Designing a minibinder for an Aeromonas veronii helix-hairpin-helix protein

How does a small protein grip a surface of strands and loops where greasy side chains lie among hydroxyl groups and charges? It has to cover the nonpolar patches without leaving polar groups cut off from both water and a partner. That is the problem posed by this site on the helix-hairpin-helix domain-containing protein of Aeromonas veronii.

Target sequence: MIQSLHSEQIRVTSIPYSSSGYVIFSGIPLHGDTSQIRDGKYYVTIKARPDTLPAQPSQGQQWTVHGKPLIERVEVGDVVMRQHTYESPEHVICTLPETGEQLIQFIAKEPDFKGIGLGKARALWQLLGEQFHTTLRTDTPESRERLKGILSDVSINALFNGYAKYKNLSHCNWMAECRIPSSIQQRLLKFHGEGSVEAIKDNPYLLVGFGMEFEEVDTLSQTKFEVDGFDPIDPDTFSRLGL

Starting binder, 94 residues: MKEKLIEIVLEIKSKEQAERVIEDVFELAIKYAGKERLFMFAYSIFPEVGIALIAIGVEVEDDDDDENILDNILEEAKEENPDVKIEKVNEISS

Computed backbone of the complex, before any changes:
């Protein structure tokens, strides 16, 4: 019998453990833009190796986890509660809130946005609205000048510098879905920049040159990208390893 | 009415120690919040890394009297389990 995998989205509420071996983070199920904790009726905890994460977990982020959870029920007397625990999920991706109260909470809770609490986060939402992410991706003197009415120069620097870690989030998410380790993702982004995903799609075997095992890359190529399989006698195969 | 959630981390030596502390914390949650106001009690035990996580969700009235429910649970849990490091790692409201 083949069991299906779960996919669910959470808003991160805590990161109770972080080490070089594992990160444990947790949250409540996300079903639309709601402030009520109870709407999900259960709690989700994710234990993953840091090298599988497309971003560093932080409060207010939205994460989608794919894997087979341990689903547990807690019964004491007639009270029944439920939790989902993912150990070593198949992959996880991170998105950021786009609008409204969830975006305000994300801004206020992000530790790299020094000096920006809830009041200033609301002011940023009122000023930028749906242009928040676009404005912060484009770090220019003009963008920074727009914020001087609300934020100190120190907080403006912290905001743009802290946001820089999310600049490549969509690329990191795509590579995490492909199970490319985050250390290799960062080398790819340094070498190919915004062309990293295109380069992998054009020739997935370049990943061997960045440190992935050939058999992992071959499996990825055949299951995800519909690229001709590896033939060790074929001369073209050596040029694809392109080193 | 508002909803409040706290997240607690235990440093544990074994799964069995964690289970005893978790049961104690649950009884304290019932003591201070009552079954009517307790809408979430969840836990995960990770013996291989020596921690457990507890999440407790309670309904509170807007007044300040209910702000102490979660603090009382946490403080009495620490008093009853002095050999276990118990720390609040987050608190949120809706």
């Amino acid at each position: 019998m083949i069991q299906s995998l779960h996919s669910e989205q959470i808003r991160v509420t805590s990161i109770p453990y972080s080490s070089s071996g594992y990160v444990i983070f947790s949250g409540i199920p996300l079903h639309g833009d709601t402030s009520q904790i109870r709407d999900g009726k259960y709690y989700v905890t994710i234990k993953a190796r840091p090298d599988t994460l497309p971003a560093q977990p932080s409060q207010g982020q939205q994460w989608t986890v794919h894997g087979k959870p341990l689903i547990e029920r807690v019964e004491v007397g007639d009270v029944v509660m439920r939790q989902h625990t993912y150990e070593s999920p198949e992959h996880v991706i991170c998105t950021l809130p786009e609008t409204g109260e969830q975006l305000i909470q994300f801004i206020a809770k992000e530790p790299d946005f020094k000096g920006i609490g809830l009041g200033k986060a609301r002011a940023l939402w009122q000023l930028l609205g749906e242009q928040f992410h676009t404005t912060l991706r484009t770090d220019t003197p003009e963008s920074r000048e727009r914020l001087k009415g609300i934020l100190s120069d120190v907080s403006i620097n912290a905001l743009f510098n802290g946001y820089a870690k999310y600049k490549n989030l969509s690329h990191c998410n795509w590579m995490a879905e492909c199970r490319i380790p985050s250390s290799i993702q960062q080398r790819l982004l340094k070498f190919h920049g915004e062309g990293s995903v295109e380069a992998i799609k054009d020739n997935p075997y370049l990943l061997v040159g960045f440190g992935m095992e050939f058999e992992e890359v071959d499996t990825l190529s055949q299951t995800k990208f519909e690229v001709d399989g590896f033939d060790p006698i074929d001369p073209d195969t050596f040029s694809r390893l392109g080193l | 009415m508002k909803e409040k959630l706290i997240e607690i981390v235990l440093e544990i030596k074994s799964k069995e120690q964690a289970e005893r502390v978790i049961e104690d914390v649950f009884e304290l949650a019932i003591k201070y919040a009552g079954k009517e106001r307790l809408f979430m009690f969840a836990y995960s035990i990770f013996p291989e890394v020596g921690i457990a996580l507890i999440a407790i969700g309670v309904e509170v009235e807007d007044d300040d009297d209910d702000e102490n429910i979660l603090d009382n649970i946490l403080e009495e849990a620490k008093e009853e389990n002095p050999d276990v490091k118990i720390e609040k790692v987050n608190e949120i409201s809706s």

All structures and binding changes here are computational predictions, not experimental observations. Mutations are always in the binder, and each variant is made from the running best, initially the starting design.

1. Binder Leu5 rests on target Ile37, binder Glu7 hydrogen-bonds to target Thr13, Ser14 and Tyr43, and binder Glu48 pairs with target Lys47. If Leu5Lys/Glu7Ala/Glu48Asp were the only difference from the running best, would binding remain the same? No, it is predicted to decrease. Asp48 keeps the salt bridge, but Lys5 and Ala7 only graze the target. Lost packing and hydrogen bonding along the first strand may share the blame.

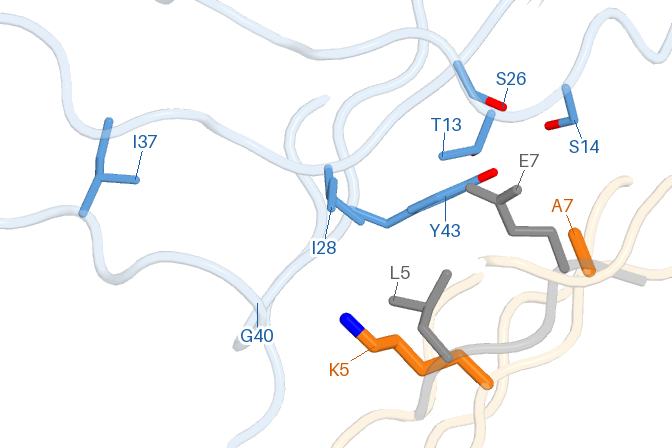
Glu7Ala/Leu5Lys, with old side chains gray, new ones orange, and target residues, including Thr13, Ser14, Ile37 and Tyr43, blue. Throughout, dashed lines are the polar contacts of just the one model drawn; the discussion ignores those that don't recur across predictions.

2. Binder Phe39, on the second strand, lies against target Ile37 and Arg38, while binder Val58 has no steady contact. Is Phe39Tyr/Val58Ala affinity-enhancing, affinity-reducing or neutral? Affinity-enhancing, by prediction, and it becomes the running best. Tyr39 keeps both neighbours and adds target Lys41. A hydroxyl-bearing ring may suit these charged surroundings, though Ala58 could contribute indirectly.

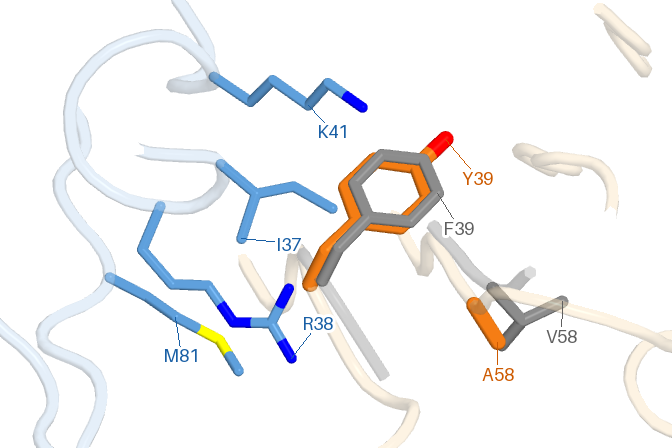
Phe39Tyr/Val58Ala, shown with target Ile37, Arg38, Lys41 and Met81.

3. Binder Leu38, in a loop, touches target Met81 and makes a backbone hydrogen bond to target Arg38. Binder Leu53 covers target Pro16 and Tyr43. Is complex formation favoured or disfavoured by Leu38Phe/Leu53Tyr? Strongly disfavoured, the model predicts. The binder can no longer be placed reliably, so crowding by the larger rings is only a guess.

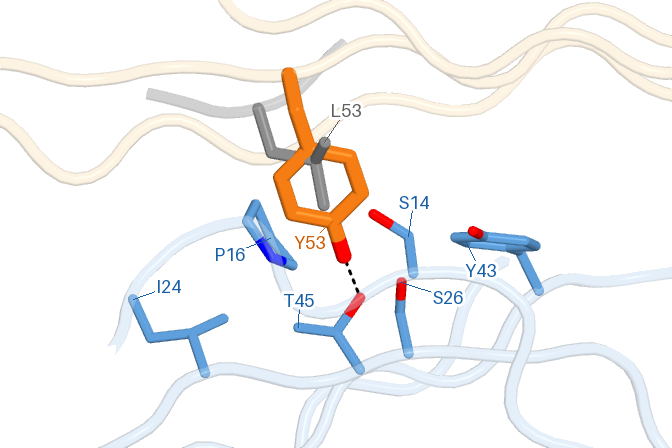
Leu53Tyr beside target Pro16, Ile24 and Tyr43.

4. Binder Glu7 bonds to target Thr13, Ser14 and Tyr43, all hydroxyl-bearing residues, and the binder's own Tyr43 makes a backbone hydrogen bond to target Gln83. Would binding stay the same with Glu7Trp/Tyr43Thr? No, it is expected to fall sharply. No dependable arrangement of the complex emerges. Tryptophan may be too bulky for that polar cluster, although the threonine could also be responsible.

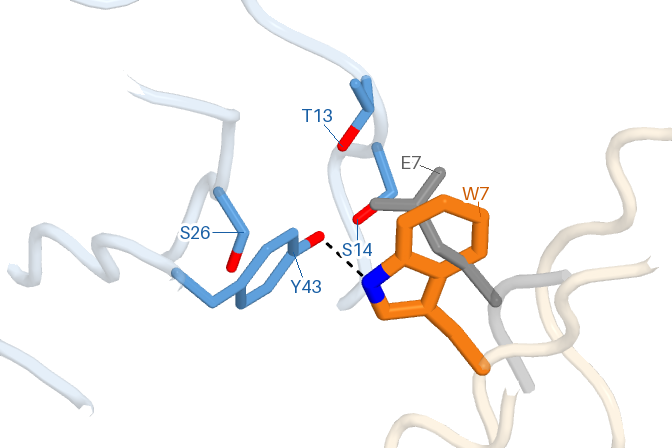
Glu7Trp near target Thr13, Ser14 and Tyr43.

5. Binder Tyr39 meets target Ile37, Arg38 and Lys41, and binder Glu59 also touches that isoleucine. Does Tyr39Phe/Glu59Asp enhance affinity, reduce it or leave it alone? It reduces predicted affinity. Phe39 merely brushes target Met81, and the shorter Asp59 has no lasting contact. Together with variant 2, this suggests that the tyrosine hydroxyl helps, though neither variant isolates it.

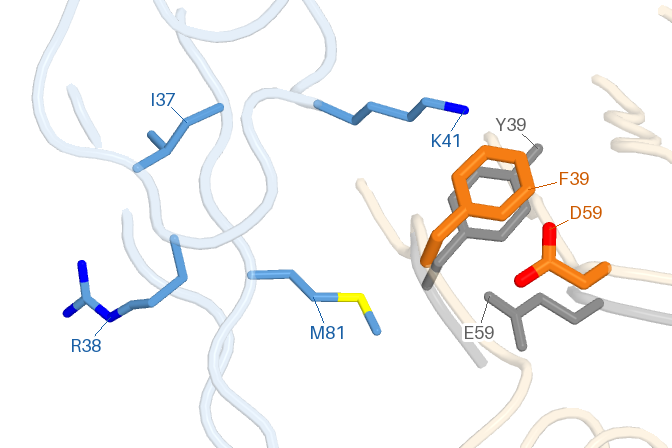
Tyr39Phe/Glu59Asp with target Ile37, Arg38, Lys41 and Met81.

6. Binder Glu7 sits in the target's hydroxyl cluster, and binder Leu38 leans on target Met81. Does Glu7Tyr/Leu38Glu favour or disfavour the complex? It heavily disfavours it in the model, leaving the geometry too uncertain to read. Plausibly the ring fits poorly at position 7, or a carboxylate is costly beside the nonpolar methionine.

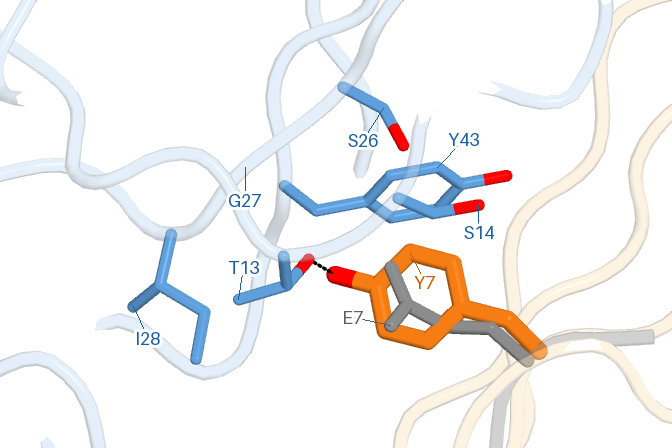
Glu7Tyr among target Thr13, Ser14, Ile28 and Tyr43.

7. On the binder's fourth strand, Asn90 hydrogen-bonds to the backbone of target Thr13, and Ile92 touches the same residue. Binder Ile69 has no steady contact. If Ile69Leu/Asn90Gly/Ile92Val were the only difference, would binding be unchanged? No, it is predicted to increase, and all three mutations are carried forward. Val92 still touches target Thr13, Gly90 only skims the surface, and Leu69 stays off it. Binder Glu7 gains packing against target Ser14, so smaller side chains may let the neighbouring strand settle closer.

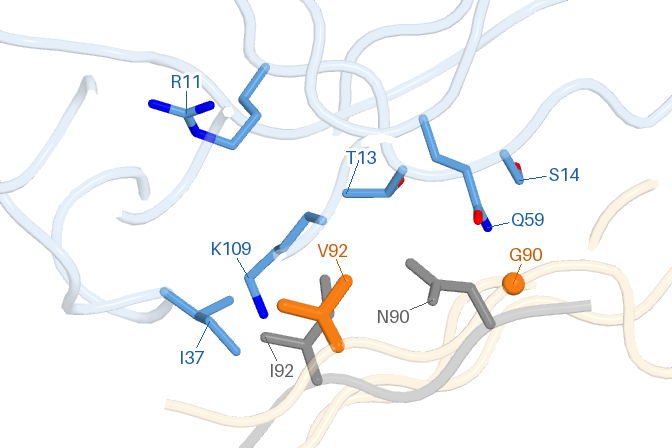
Asn90Gly/Ile92Val with target Arg11, Thr13, Ser14 and Gln59.

8. Binder Met40 lies on target Tyr42 and Tyr43, while binder Tyr39 and Gly90 now make only glancing contacts. How should Tyr39Trp/Met40Arg/Gly90Asn be classed: enhancing, reducing or neutral? Strongly affinity-reducing, as computed. Arg40 hydrogen-bonds to the backbone of target Tyr42, and Asn90 to target Thr13 and Gln59, while Trp39 hardly engages. Binder Ile51, Leu53 and Val92 lose some packing. The new hydrogen bonds may not repay that loss, or the cost of burying arginine's charge.

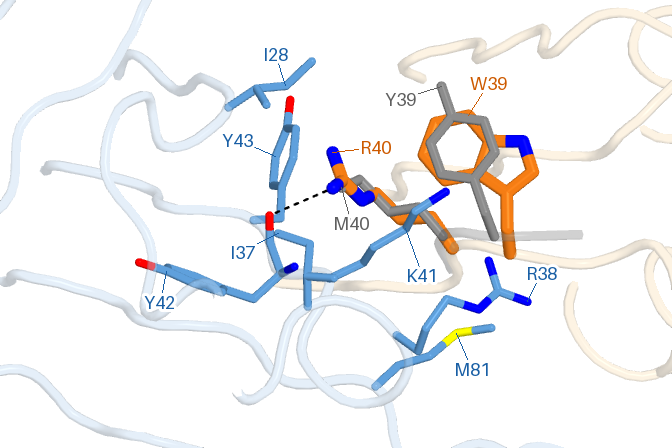
Met40Arg/Tyr39Trp beside target Lys41, Tyr42, Tyr43 and Met81.

9. Binder Phe26, on the first helix, rests on target Val76, while binder Asp65 has no steady partner on the target. Is complex formation favoured or disfavoured by Phe26Lys/Asp65Glu? Favoured, according to the prediction, and this is the new running best. Lys26 keeps the valine contact and hydrogen-bonds to the backbone of target Glu75. Binder Ile30 also reaches the valine, while Glu65 remains uninvolved. Lysine probably suits this spot by combining a greasy stem with a polar tip.

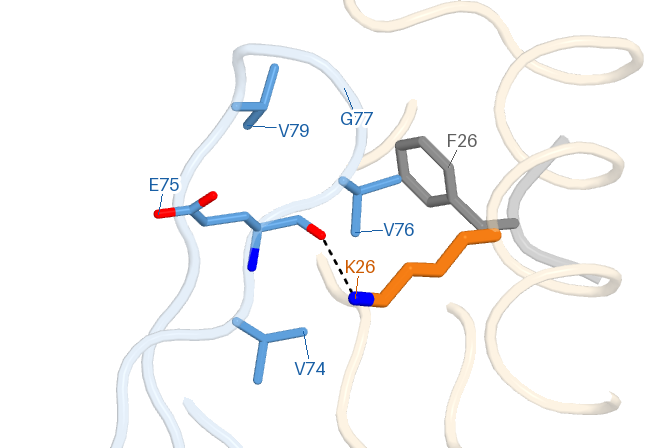
Phe26Lys near target Val74, Glu75 and Val76.

10. Binder Glu7 retains its hydrogen bonds to the hydroxyl cluster, and binder Glu59 now lacks a steady contact. Would binding remain the same with Glu7Pro/Glu59Gln? Yes, roughly, the model predicts, and the running best stands. Pro7 simply rests against target Ser14, Gln59 stays free, and binder Leu5 replaces Leu53 against target Tyr43. The glutamate's hydrogen bonds thus seem dispensable here, perhaps because they only just repay stripping water from its charge.

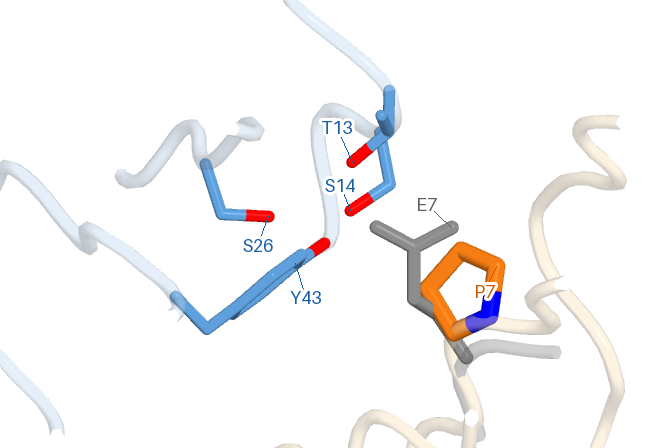
Glu7Pro with target Thr13, Ser14 and Tyr43.

11. Binder Leu38 now spans target Val76 and Met81, with binder Glu7 still in the hydroxyl cluster. Is Glu7His/Leu38Ala affinity-enhancing, affinity-reducing or neutral? Affinity-reducing, by a large predicted margin. His7 keeps hydrogen bonds to target Thr13 and Tyr43, but Ala38 scarcely reaches the methionine, and packing thins elsewhere. Losing leucine's nonpolar bulk is a likely cause, though histidine may contribute.

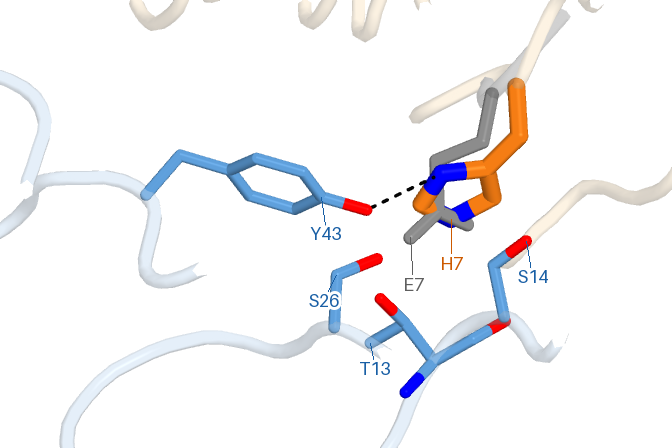
Glu7His beside target Thr13, Ser14 and Tyr43.

12. Binder Lys26 and Ile30 both touch target Val76, and the lysine bonds to the backbone of target Glu75. Does Lys26Leu/Ile30Met favour or disfavour the complex? Neither, as modelled, so it is not kept. Both new residues still cover the valine, although the hydrogen bond is gone. That bond alone therefore seems unlikely to explain variant 9, unless methionine compensates here.

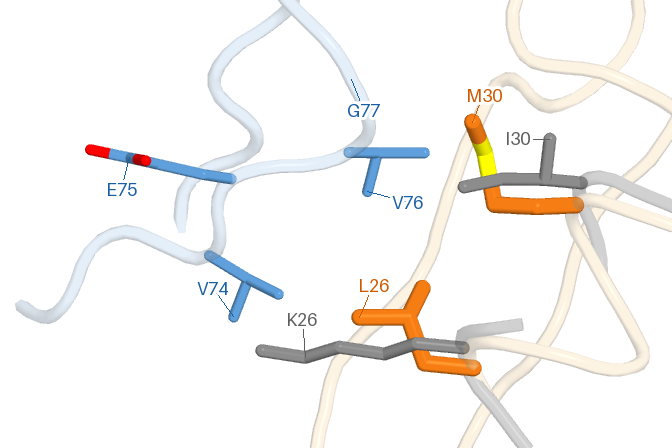
Lys26Leu/Ile30Met near target Glu75 and Val76.

13. Binder Phe46, on the second strand, covers target Ile24, Thr45 and Lys47, while binder Glu59 is unengaged. If Phe46Trp/Glu59Leu were the only difference, would binding hold steady? Yes, it is predicted to stay about level, and the running best is retained. Trp46 trades target Thr45 for Thr85 and Glu87, and Leu59 reaches target Ile37. There appears to be room for a larger ring, but little reward for covering these polar neighbours.

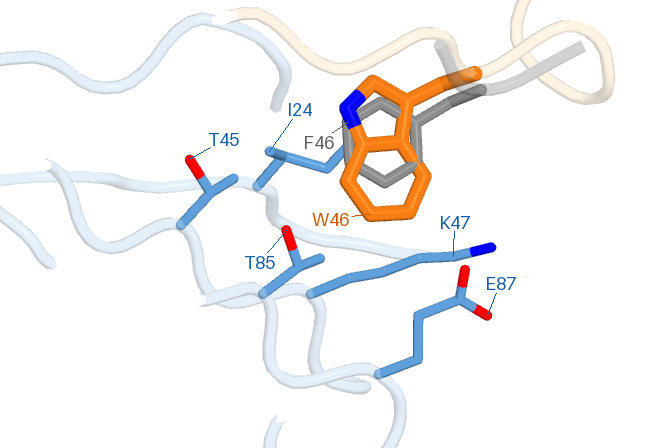
Phe46Trp with target Ile24, Thr45, Lys47, Thr85 and Glu87.

14. In the binder's loops, Lys35 forms a salt bridge with target Asp78 and touches target Val79, while Val49 meets target Tyr17. Is Lys35His/Val49Ile enhancing, reducing or neutral? About neutral in predicted affinity, and it is not carried forward. His35 keeps only the valine contact, while Ile49 adds target Tyr22 and Lys47. The extra packing may offset the lost salt bridge, or neither may matter much.

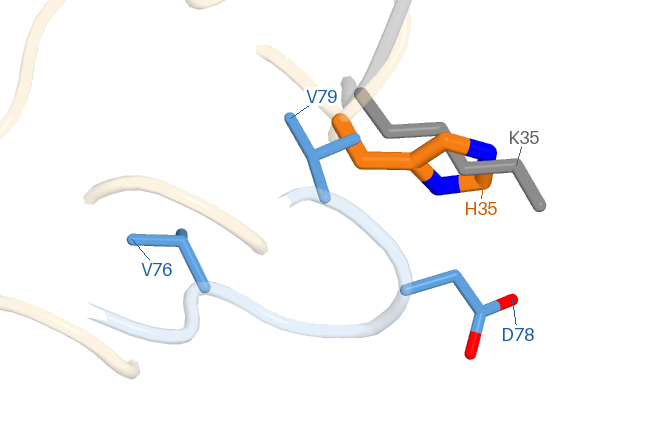
Lys35His beside target Val76, Asp78 and Val79.

15. Binder Glu7 bonds to the hydroxyl cluster, and binder Ile30 sits against target Val76. Is complex formation favoured or disfavoured by Glu7Lys/Ile30Pro? Greatly disfavoured, in the prediction. Lys7 touches target Ser14 and Tyr43 without hydrogen bonding. Pro30 still meets the valine, but binder Lys26 loses its hold. Proline, lacking a backbone amide hydrogen, may distort the helix, and an unpartnered charge at position 7 could add to the cost.

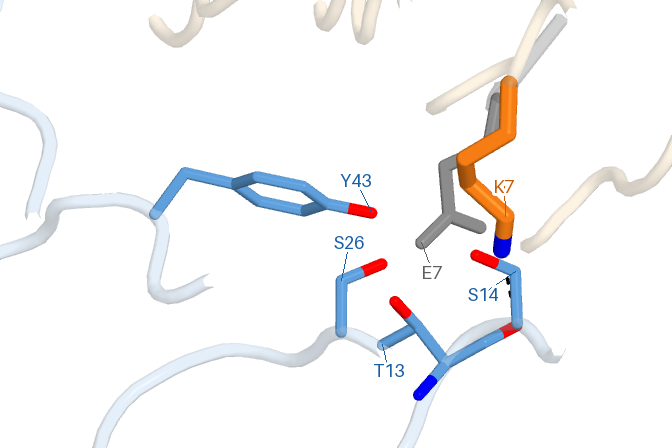
Glu7Lys near target Thr13, Ser14 and Tyr43.

16. Binder Glu3 pairs with target Lys41, and binder Ala55, on the third strand, lies against target Tyr43. Would binding be unchanged by Glu3His/Ala55Tyr? No, it is expected to drop steeply. His3 loses the salt bridge. Tyr55 hydrogen-bonds to target Ser26 and Thr45, but binder Ile51 and Leu53 lose packing. The large ring may wedge the surfaces apart, an effect inseparable here from the lost charge pair.

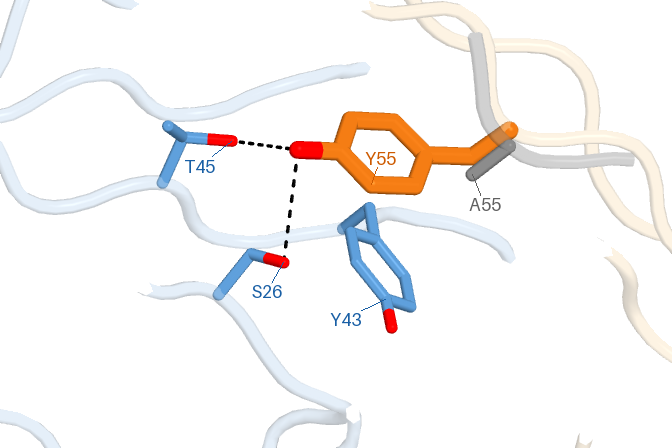
Ala55Tyr among target Ser26, Tyr43 and Thr45.

17. Binder Phe41, on the second strand, covers target Val74 and Val76, while binder Leu5 lightly brushes target Thr13, Ile28 and Tyr43. Does Leu5Val/Phe41His count as enhancing, reducing or neutral? It markedly reduces computed affinity. Val5 has no steady contact, and His41 retains only target Val76. The smaller, more polar ring is probably a poor cover for the valines, though shortening residue 5 may also matter.

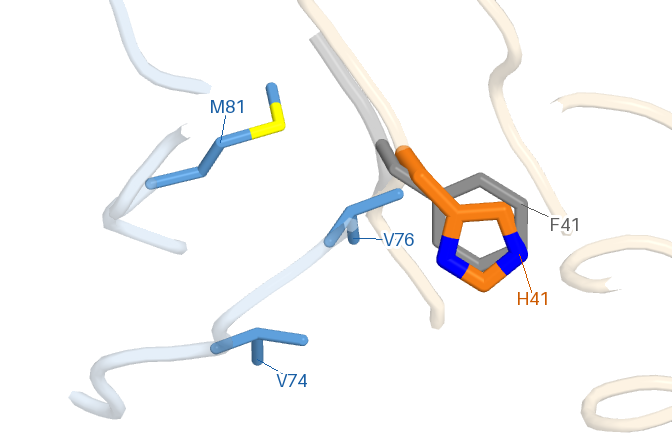
Phe41His with target Val74, Val76 and Met81.

Which design is best overall? Variant 9, which carries Phe26Lys/Phe39Tyr/Val58Ala/Asp65Glu/Ile69Leu/Asn90Gly/Ile92Val relative to the start. It is predicted to bind far better than the starting design, and its interface is modelled with confidence.

Final sequence: MKEKLIEIVLEIKSKEQAERVIEDVKELAIKYAGKERLYMFAYSIFPEVGIALIAIGAEVEDDDEDENLLDNILEEAKEENPDVKIEKVGEVSS

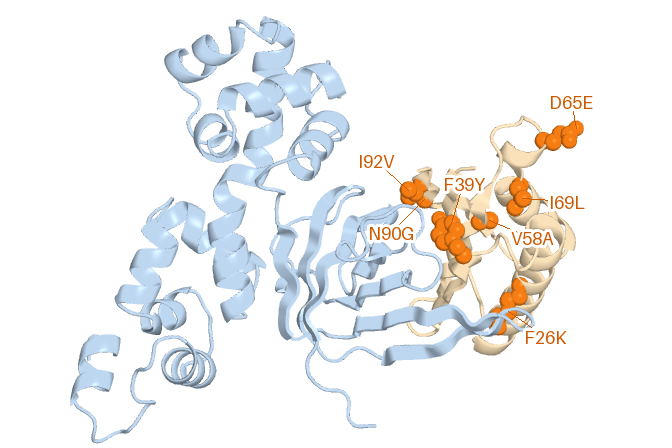
The whole final complex, with the target pale blue, the binder pale orange and side chains that differ from the start as orange spheres.

What does this target want from a binder? Every variant combines mutations, so each preference is an inference. The predictions favour close nonpolar cover in two regions. Binder Ile30, Leu38 and Phe41 cover target Val74, Val76 and Met81, while binder Met40, Ile51, Leu53 and a small Ala55 fit around target Pro16 and Tyr43. They also favour a binder with lysine at 26, tyrosine at 39 and small residues at 90 and 92, and one that keeps Glu3 opposite target Lys41. Phenylalanine or tryptophan serves at binder position 46, and glutamate or compact proline at 7.

The predictions argue against aromatic or positively charged residues at binder position 7, replacing Leu38, large rings at 53 or 55, polar substitutes at 40 or 41, and proline within the first helix. Above all, they favour preserving the existing packing over adding hydrogen bonds at its expense.